The target was a MmcQ/YjbR family DNA-binding protein from Amycolatopsis suaedae: MPTIDDVRDLSLALPDTTEGTHFRMPSFEVGGKHFAVVQKGKNRVLLYLAESDGRSAIAKDPQAVSESIRRDKWEGVWVDLSSVKAPTLKKLVTLAHKTKSG

The starting design was a nanobody: QVQLQESGGGLVQAGGSLRLSCAASGTFSGIYYMGWYRQAPGKERELVASIEIGKPIKYADSVKGRFTISRDNAKNTVYLQMNSLKPEDTAVYYCAVEVNLPDEPDYIYEYWGQGTQVTVSS

Co-folded model of the target and the binder:
């Protein structure tokens, strides 16, 4: 099972990635933009995917991947680290980084 | 864990006024965002007004000068004073709040009310 440390390692391996905080949660950023935010208390990561990519990921793995909507606007997907497979996590972290690398 | 109760809606003639209230109750530590949204039949829900810590109060252009948002922190309540009401203001009005919870202080959760009908007759 992937861990929070795996999210950190995957994120920091990507180009120009820095570690920060978002509402006291660990975050991973590229170009000053969050692409991943860790919620330790629920063992999950928020990945800032484009809506089309996020909907596709939910359809492929609805047990591990769910939508995040804030103020009626698409935010990204939650990935449950207790349920997701490591290759899927790596793919989605990489995609979120690409999305925010603009 | 958090309930929102909207009140103050109803039927009013054009040019009239209504005051909406939204009281937050339950278990939470702090409120970081309070907003009013509305949804007219056949339309998407839209922001009407909001108060967010660290940012200016926001209003939709269609309500500027007519509506005023305020909050009472002691009562965990947000208000929307609606003056000079128009038939175009007819909608279900919803409040939304963003709070942190005592057992999850690092995350901000969003809650929505069930809505209150505002009907403005010509």
């Amino acid at each position: 099972m992937p861990t929070i440390d795996d999210v950190r390692d995957l994120s920091l391996a990507l180009p120009d990635t820095t570690e920060g905080t978002h509402f006291r949660m660990p975050s991973f950023e590229v170009g000053g933009k969050h692409f991943a935010v860790v919620q330790k208390g629920k063992n999950r990561v928020l990945l800032y995917l484009a809506e089309s990519d996020g909907r596709s990921a939910i359809a492929k793995d609805p047990q591990a991947v769910s939508e995040s909507i804030r103020r009626d606007k698409w935010e990204g997907v939650w990935v449950d680290l207790s349920s997701v497979k490591a290759p899927t996590l790596k793919k989605l972290v990489t995609l979120a980084h690409k999305t925010k690398s603009g | 864990q958090v309930q929102l109760q909207e009140s103050g809606g109803g039927l009013v003639q054009a040019g009239g006024s209504l005051r909406l209230s939204c009281a937050a109750s339950g278990t939470f530590s702090g409120i970081y965002y309070m907003g009013w949204y509305r949804q007219a039949p056949g339309k998407e829900r839209e922001l009407v007004a909001s108060i967010e810590i660290g940012k200016p109060i926001k209003y939709a252009d269609s309500v500027k000068g007519r509506f005023t948002i305020s909050r009472d922190n002691a009562k965990n309540t947000v208000y929307l004073q609606m003056n000079s009401l128009k038939p175009e203001d007819t909608a279900v009005y919803y409040c939304a709040v963003e709070v942190n919870l005592p057992d999850e202080p690092d995350y901000i959760y969003e809650y929505w009310g069930q809505g209150t009908q505002v009907t403005v007759s010509s």

The site offered a charged stretch at target Arg70, Arg71 and Asp72, and hydrophobic surface at Phe23, Met25 and Trp78, alongside the polar Arg24, Gln39, Lys42 and Arg44. The nanobody met it mainly through CDR3, with help from CDR1 and the framework. Numbering is sequential along each chain and follows no antibody scheme. All structures and outcomes here are a structural model's predictions, plausible but untested by experiment.

The first round tried Glu98Val in CDR3, replacing a glutamate that formed salt bridges with target Arg70 and Arg71 and lay against the latter. The mutation was predicted to diminish binding. The model could not place the variant reliably, but a small, neutral branch cannot pair with arginine, so the lost charge was the likely cause.

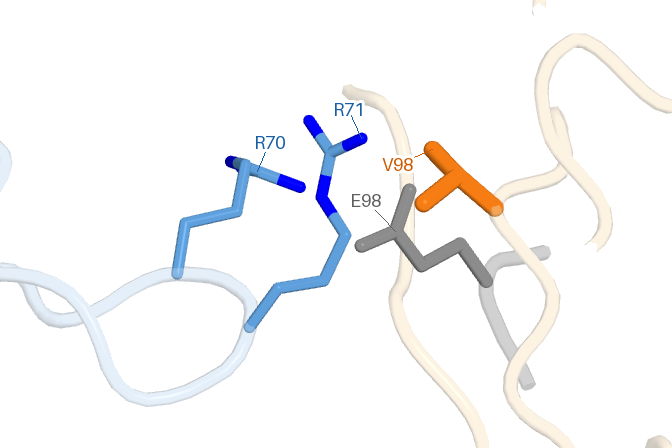
Glu98Val beside target Arg70 and Arg71, with the old side chain gray, the new one orange and target residues blue. Each close-up shows one of several predicted models, with close polar atoms joined by dashes; some don't hold up in repeat predictions, and the text doesn't count them.

Round two made Tyr107Leu in CDR3, where the tyrosine rested against target Met25, Gln39 and Trp78. This variant underperformed in silico, and its placement was uncertain. Leucine is hydrophobic but lacks the flat ring and hydroxyl that probably suited this partly polar patch.

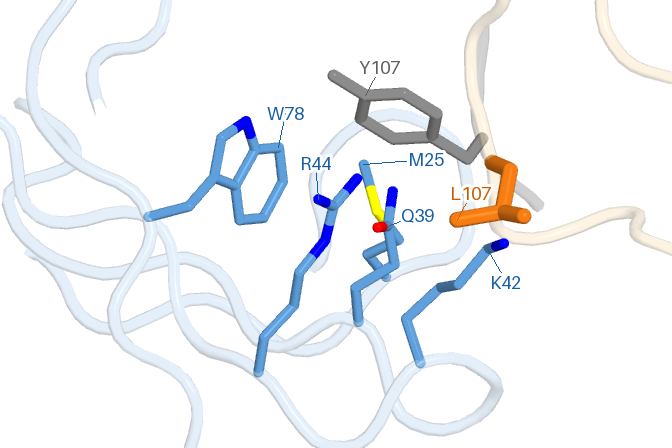
Tyr107Leu among target Met25, Gln39 and Trp78.

Round three combined Tyr33His, Tyr107Trp and Glu110Leu. Binder Tyr33, in CDR1, touched target Arg71, Tyr107 covered the patch around target Trp78, and Glu110, in CDR3, lay along target Arg70 and Arg71, hydrogen bonding to the Arg71 backbone. The modelled interaction became far weaker, with no dependable pose. Leucine's side chain could not have kept that hydrogen bond, though any of the mutations might have contributed.

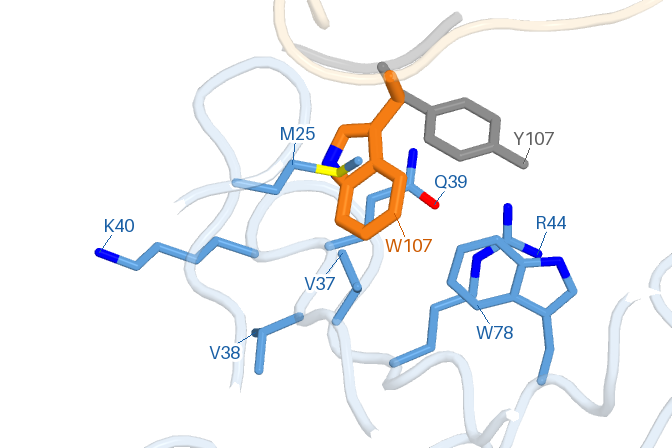
Tyr107Trp, laid onto the working design's pose, near target Met25, Gln39 and Trp78.

In round four, Glu98Trp put a large aromatic ring in place of the acid paired with target Arg70 and Arg71. It was far inferior by the score, and its contacts could not be assigned. Tryptophan can stack against arginine, but here that apparently did not make up for the missing charge or added bulk.

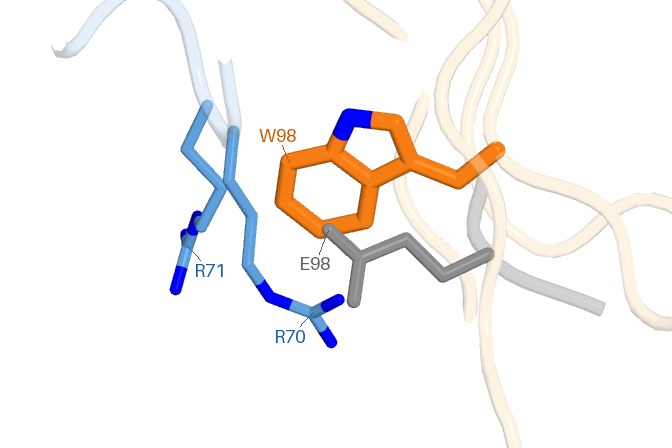
Glu98Trp next to target Arg70 and Arg71.

Round five tested Glu98Asp, keeping the charge that faced the same arginines while shortening the side chain by one carbon. Predicted binding fell sharply, and no clear pose emerged. With the surrounding loop as it stood, the shorter acid may have reached its partners poorly.

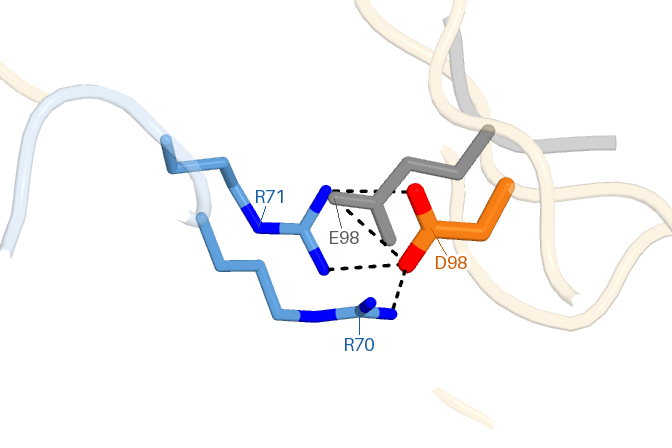
Glu98Asp with target Arg70 and Arg71.

Tyr33Asp, in round six, exchanged the CDR1 ring lying on target Arg71 for a small acid. The variant underperformed badly in silico and could not be positioned with confidence. Although aspartate complements arginine in charge, the ring's broad surface probably mattered more here.

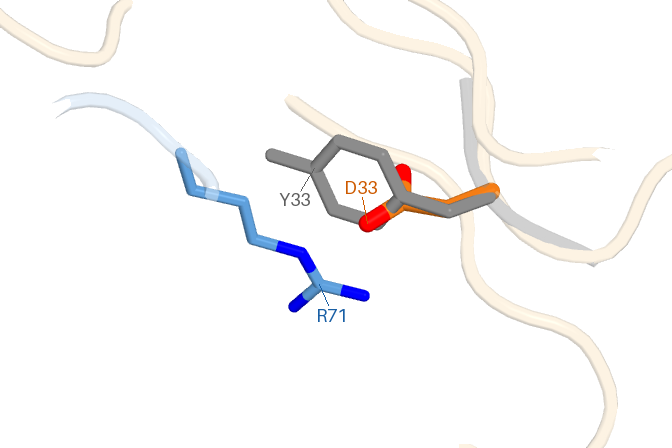
Tyr33Asp, overlaid on the working design's pose, beside target Arg71.

Round seven brought together Tyr33Phe, Glu98Thr and Asp106Ile. The first two altered partners of target Arg71, while Asp106, in CDR3, had leaned on target Arg24. The combination was predicted to diminish binding greatly and gave no trustworthy structure. Losing the acid at binder position 98 was a plausible cause, though the other mutations were not tested separately.

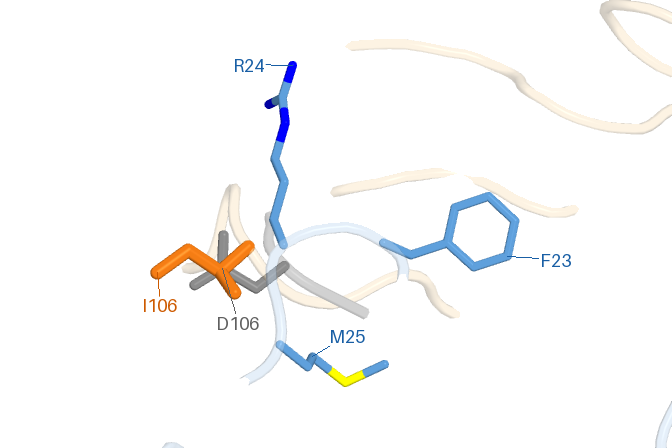
Asp106Ile near target Phe23, Arg24 and Met25.

Round eight applied Tyr33Glu, Asp106Pro and Glu110Thr, at residues that had touched target Arg71, Arg24 and the Arg70–Arg71 pair, respectively. The result was far inferior by the score, with its pose unresolved. Stripping two side chains from the target's arginines while constraining CDR3 could have hurt in several ways.

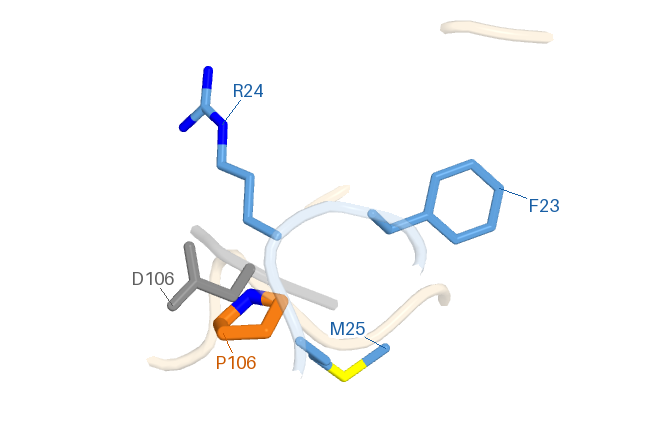
Asp106Pro, set onto the working design's pose, with target Phe23, Arg24 and Met25.

In round nine, Tyr107Lys replaced the ring on target Met25, Gln39 and Trp78 with a flexible, positively charged chain. The modelled interaction weakened greatly, leaving the starting sequence still the working design. No reliable contacts were available, but lysine probably covered the patch poorly and may have been repelled by target Arg44.

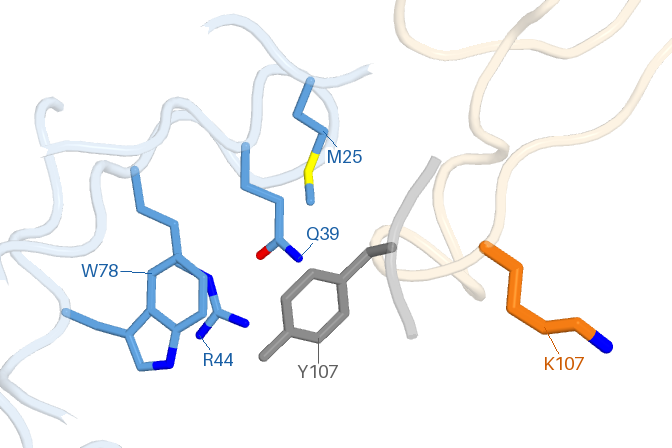
Tyr107Lys among target Met25, Gln39, Arg44 and Trp78.

Round ten made Asn100Pro, at a CDR3 residue with no consistent target contact. The mutation was predicted to boost binding and was carried into the working design. The proline only grazed target Phe23, while binder Asp106 gained a contact with target Met25. Because proline restricts the backbone, it may have helped mainly by holding CDR3 in a suitable shape.

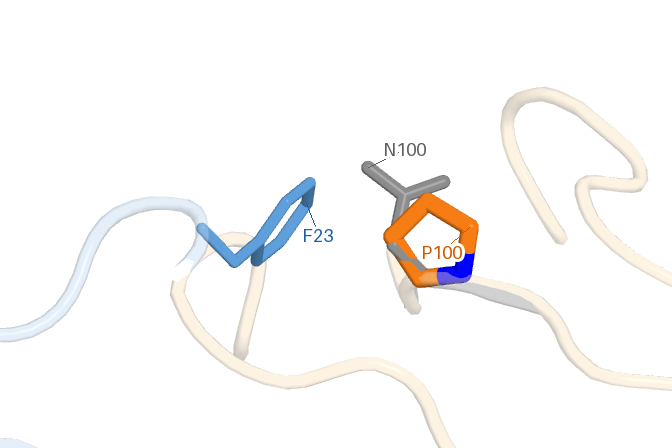
Asn100Pro beside target Phe23.

Round eleven tried Glu98Asp with Pro100 in place, again shortening the acid that bridged to target Arg70 and Arg71. It underperformed the working design by a wide margin in silico, without a settled pose. The proline alone evidently did not let the loop accommodate the shorter side chain.

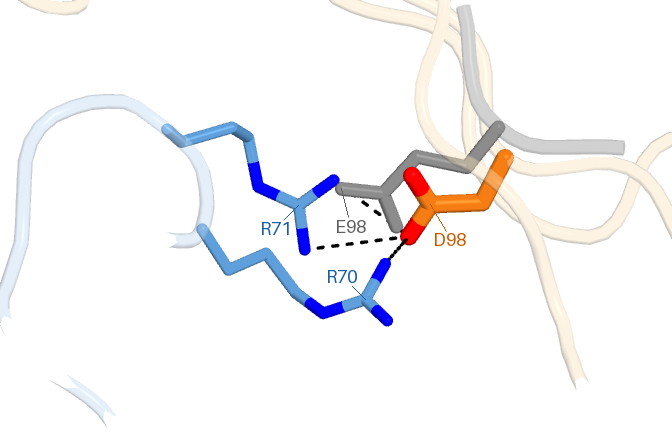
Glu98Asp alongside target Arg70 and Arg71.

Round twelve joined Tyr33Trp and Glu98Asp, both at contacts with target Arg71, to Pro105Met, at a CDR3 residue making a backbone hydrogen bond with target Arg24. Predicted binding dropped steeply, and the new contacts were uncertain. The aspartate had already been costly in this background, so the effects of the larger ring and the freed backbone could not be read.

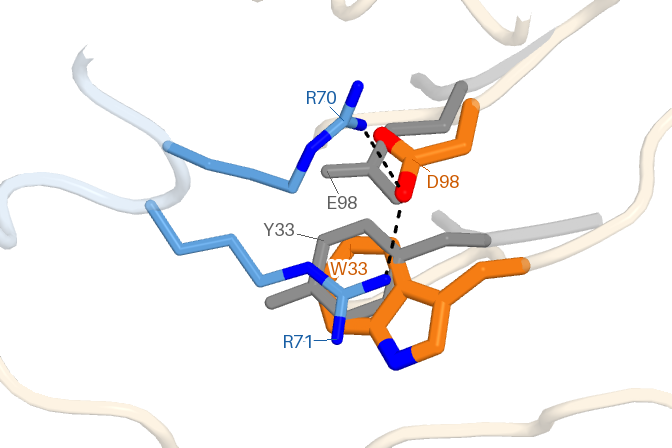
Glu98Asp and Tyr33Trp with target Arg70 and Arg71.

Tyr107Glu, in round thirteen, put an acid where the ring had met target Met25, Gln39 and Trp78. It proved far inferior by the score and had no convincing placement. Since lysine had also fared poorly, loss of the ring seemed the common cause, perhaps compounded here by nearby target Glu75.

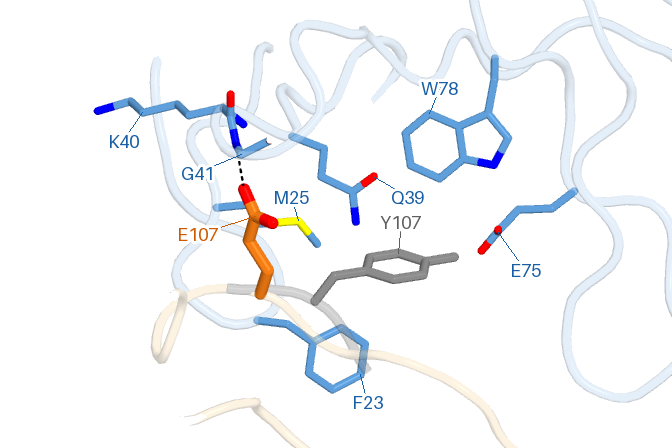
Tyr107Glu near target Met25, Gln39, Glu75 and Trp78.

Round fourteen combined Gly30Arg, Glu98Asp and Ile108Leu. Binder Gly30, in CDR1, had no lasting contact, Glu98 paired with target Arg70 and Arg71, and Ile108, in CDR3, sat against target Phe23. The variant outperformed the working design in silico, and all three mutations were kept.

Binder Arg30 made no consistent contact, Asp98 held the salt bridges, and Leu108 stayed on target Phe23 while adding a backbone hydrogen bond to target Arg70. Binder Tyr32 gained a hydrogen bond to target Arg24, and framework Tyr37 and Trp112 settled against target Arg71. In exchange, binder Glu52 lost its salt bridge to target Arg71, and binder Asp106 and Trp112 left target Met25 and Asp72, respectively. Leucine, which branches farther from the backbone than isoleucine, may have let CDR3 shift to suit the shorter acid, but no variant isolated its effect or that of Arg30.

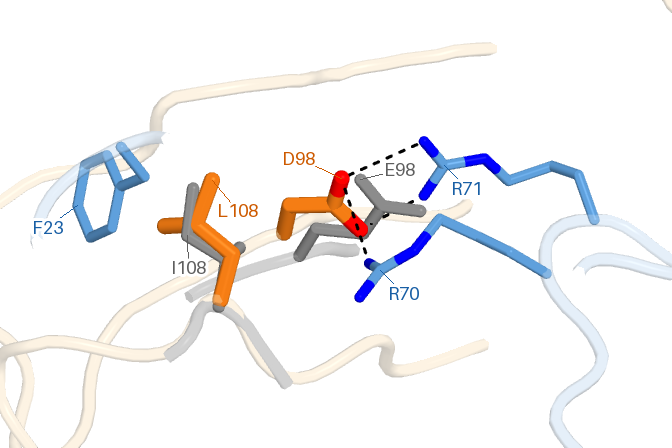
Glu98Asp and Ile108Leu with target Phe23, Arg70 and Arg71.

Round fifteen made Leu108Pro, at the residue now touching target Phe23 and bonded to target Arg70. The modelled interaction grew much weaker. Proline kept those contacts, so they did not explain the drop. However, binder Tyr32 and Pro105 lost their hydrogen bonds to target Arg24, and binder Arg30 came close to that like charge, suggesting that the rigid residue disturbed the fit elsewhere.

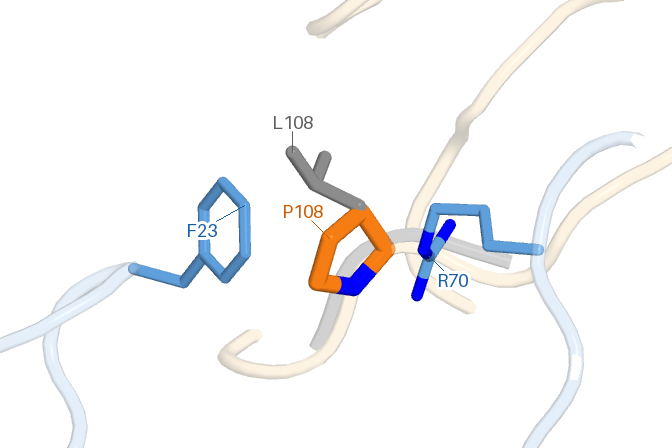
Leu108Pro beside target Phe23 and Arg70.

Round sixteen tested Tyr32Lys, Asp98Pro and Leu108Val. Binder Tyr32, in CDR1, had engaged target Phe23 and Arg24, Asp98 the target's arginine pair, and Leu108 target Phe23 and Arg70. The set was predicted to diminish binding severely and yielded no firm pose. Removing an acid and adding a positive charge probably suited this arginine-rich site poorly, though the blame could not be divided.

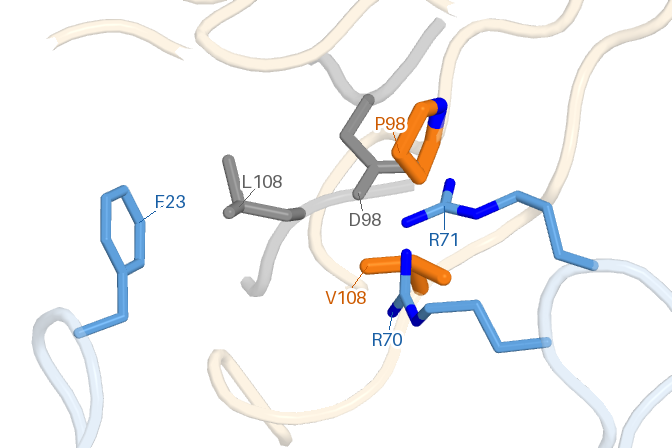
Leu108Val and Asp98Pro, laid onto the working design's pose, with target Phe23, Arg70 and Arg71.

In round seventeen, Tyr107Ile replaced a tyrosine that by then hydrogen bonded to target Arg70 as well as covering target Met25, Gln39 and Trp78. The variant underperformed heavily in silico, and its position remained in doubt. As with leucine, a branched hydrocarbon seemed a poor substitute for a flat ring with a polar tip.

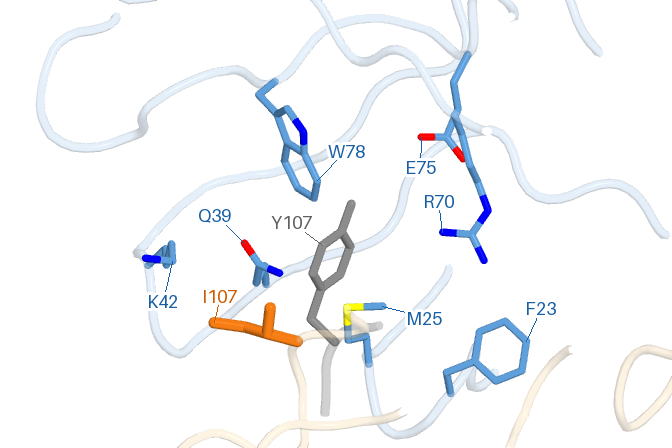
Tyr107Ile among target Met25, Gln39, Arg70 and Trp78.

Round eighteen introduced Tyr32Val, Tyr33Trp and Leu108Gln. Binder Tyr32 and Leu108 had both rested on target Phe23, and Tyr33 on target Arg71. By the score this variant was far inferior, and it could not be placed securely. Poorer hydrophobic cover for target Phe23 was one possible reason, and crowding by the tryptophan another.

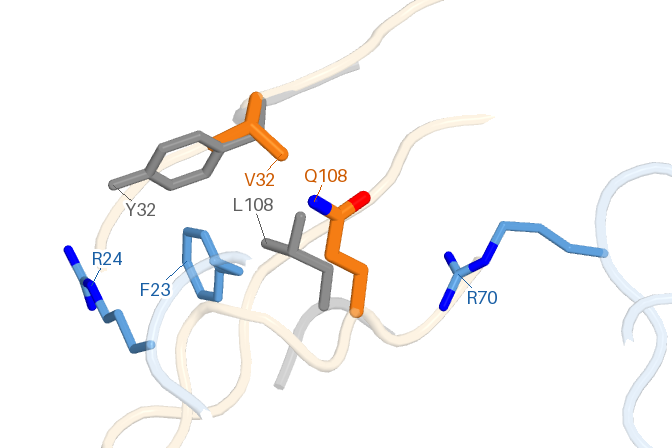
Leu108Gln and Tyr32Val, overlaid on the working design's pose, near target Phe23, Arg24 and Arg70.

Round nineteen tried Tyr107Arg, at the ring that contacted target Met25, Gln39, Arg70 and Trp78. The modelled interaction got weaker. Arginine still lay against target Met25, Gln39 and Trp78, but lacked the hydrogen bond to target Arg70 and brought its charge near target Arg44. Binder Leu108 and Glu110 also lost contacts with target Arg70, and these costs probably outweighed a new hydrogen bond from binder Tyr37 to target Arg71.

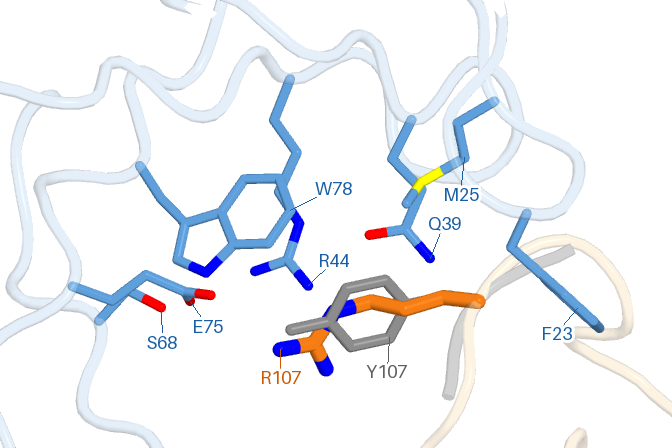
Tyr107Arg with target Met25, Gln39, Arg44 and Trp78.

The best design overall came from round fourteen and carried Gly30Arg, Glu98Asp, Asn100Pro and Ile108Leu. It far outperformed the start in silico, with an interface predicted at moderate confidence.

Its sequence was: QVQLQESGGGLVQAGGSLRLSCAASGTFSRIYYMGWYRQAPGKERELVASIEIGKPIKYADSVKGRFTISRDNAKNTVYLQMNSLKPEDTAVYYCAVDVPLPDEPDYLYEYWGQGTQVTVSS

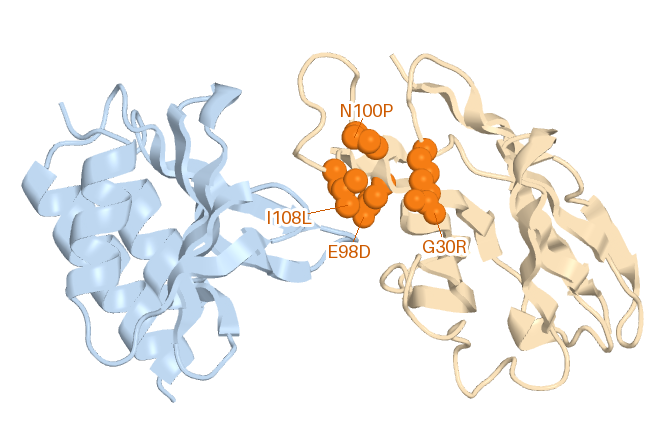
The whole final complex, with the target pale blue, the binder pale orange and the side chains that differ from the start as orange spheres.

The predictions favored a binder that surrounded target Arg70 and Arg71, with an acid at position 98 and support from Tyr33, Tyr37, Glu110 and Trp112, while framework Arg45 paired with target Asp72. The preferred length of that acid depended on context, since aspartate came out ahead only together with Arg30 and Leu108. At binder position 107, tyrosine was favored over every aliphatic or charged replacement tried on the patch of target Met25, Gln39 and Trp78. Nearby, binder Tyr109 and Glu104 made polar contacts with target Gln39 and Lys42, respectively, though neither was varied.

Around target Phe23 and Arg24, the predictions favored binder Tyr32 and Leu108 as hydrophobic cover, hydrogen bonds from Tyr32 and the Pro105 backbone, and a proline at position 100 that probably shaped CDR3. They argued against a neutral residue at binder position 98, an acid in place of the ring at 33, proline at 108, and positive charge brought close to target Arg24 or Arg44.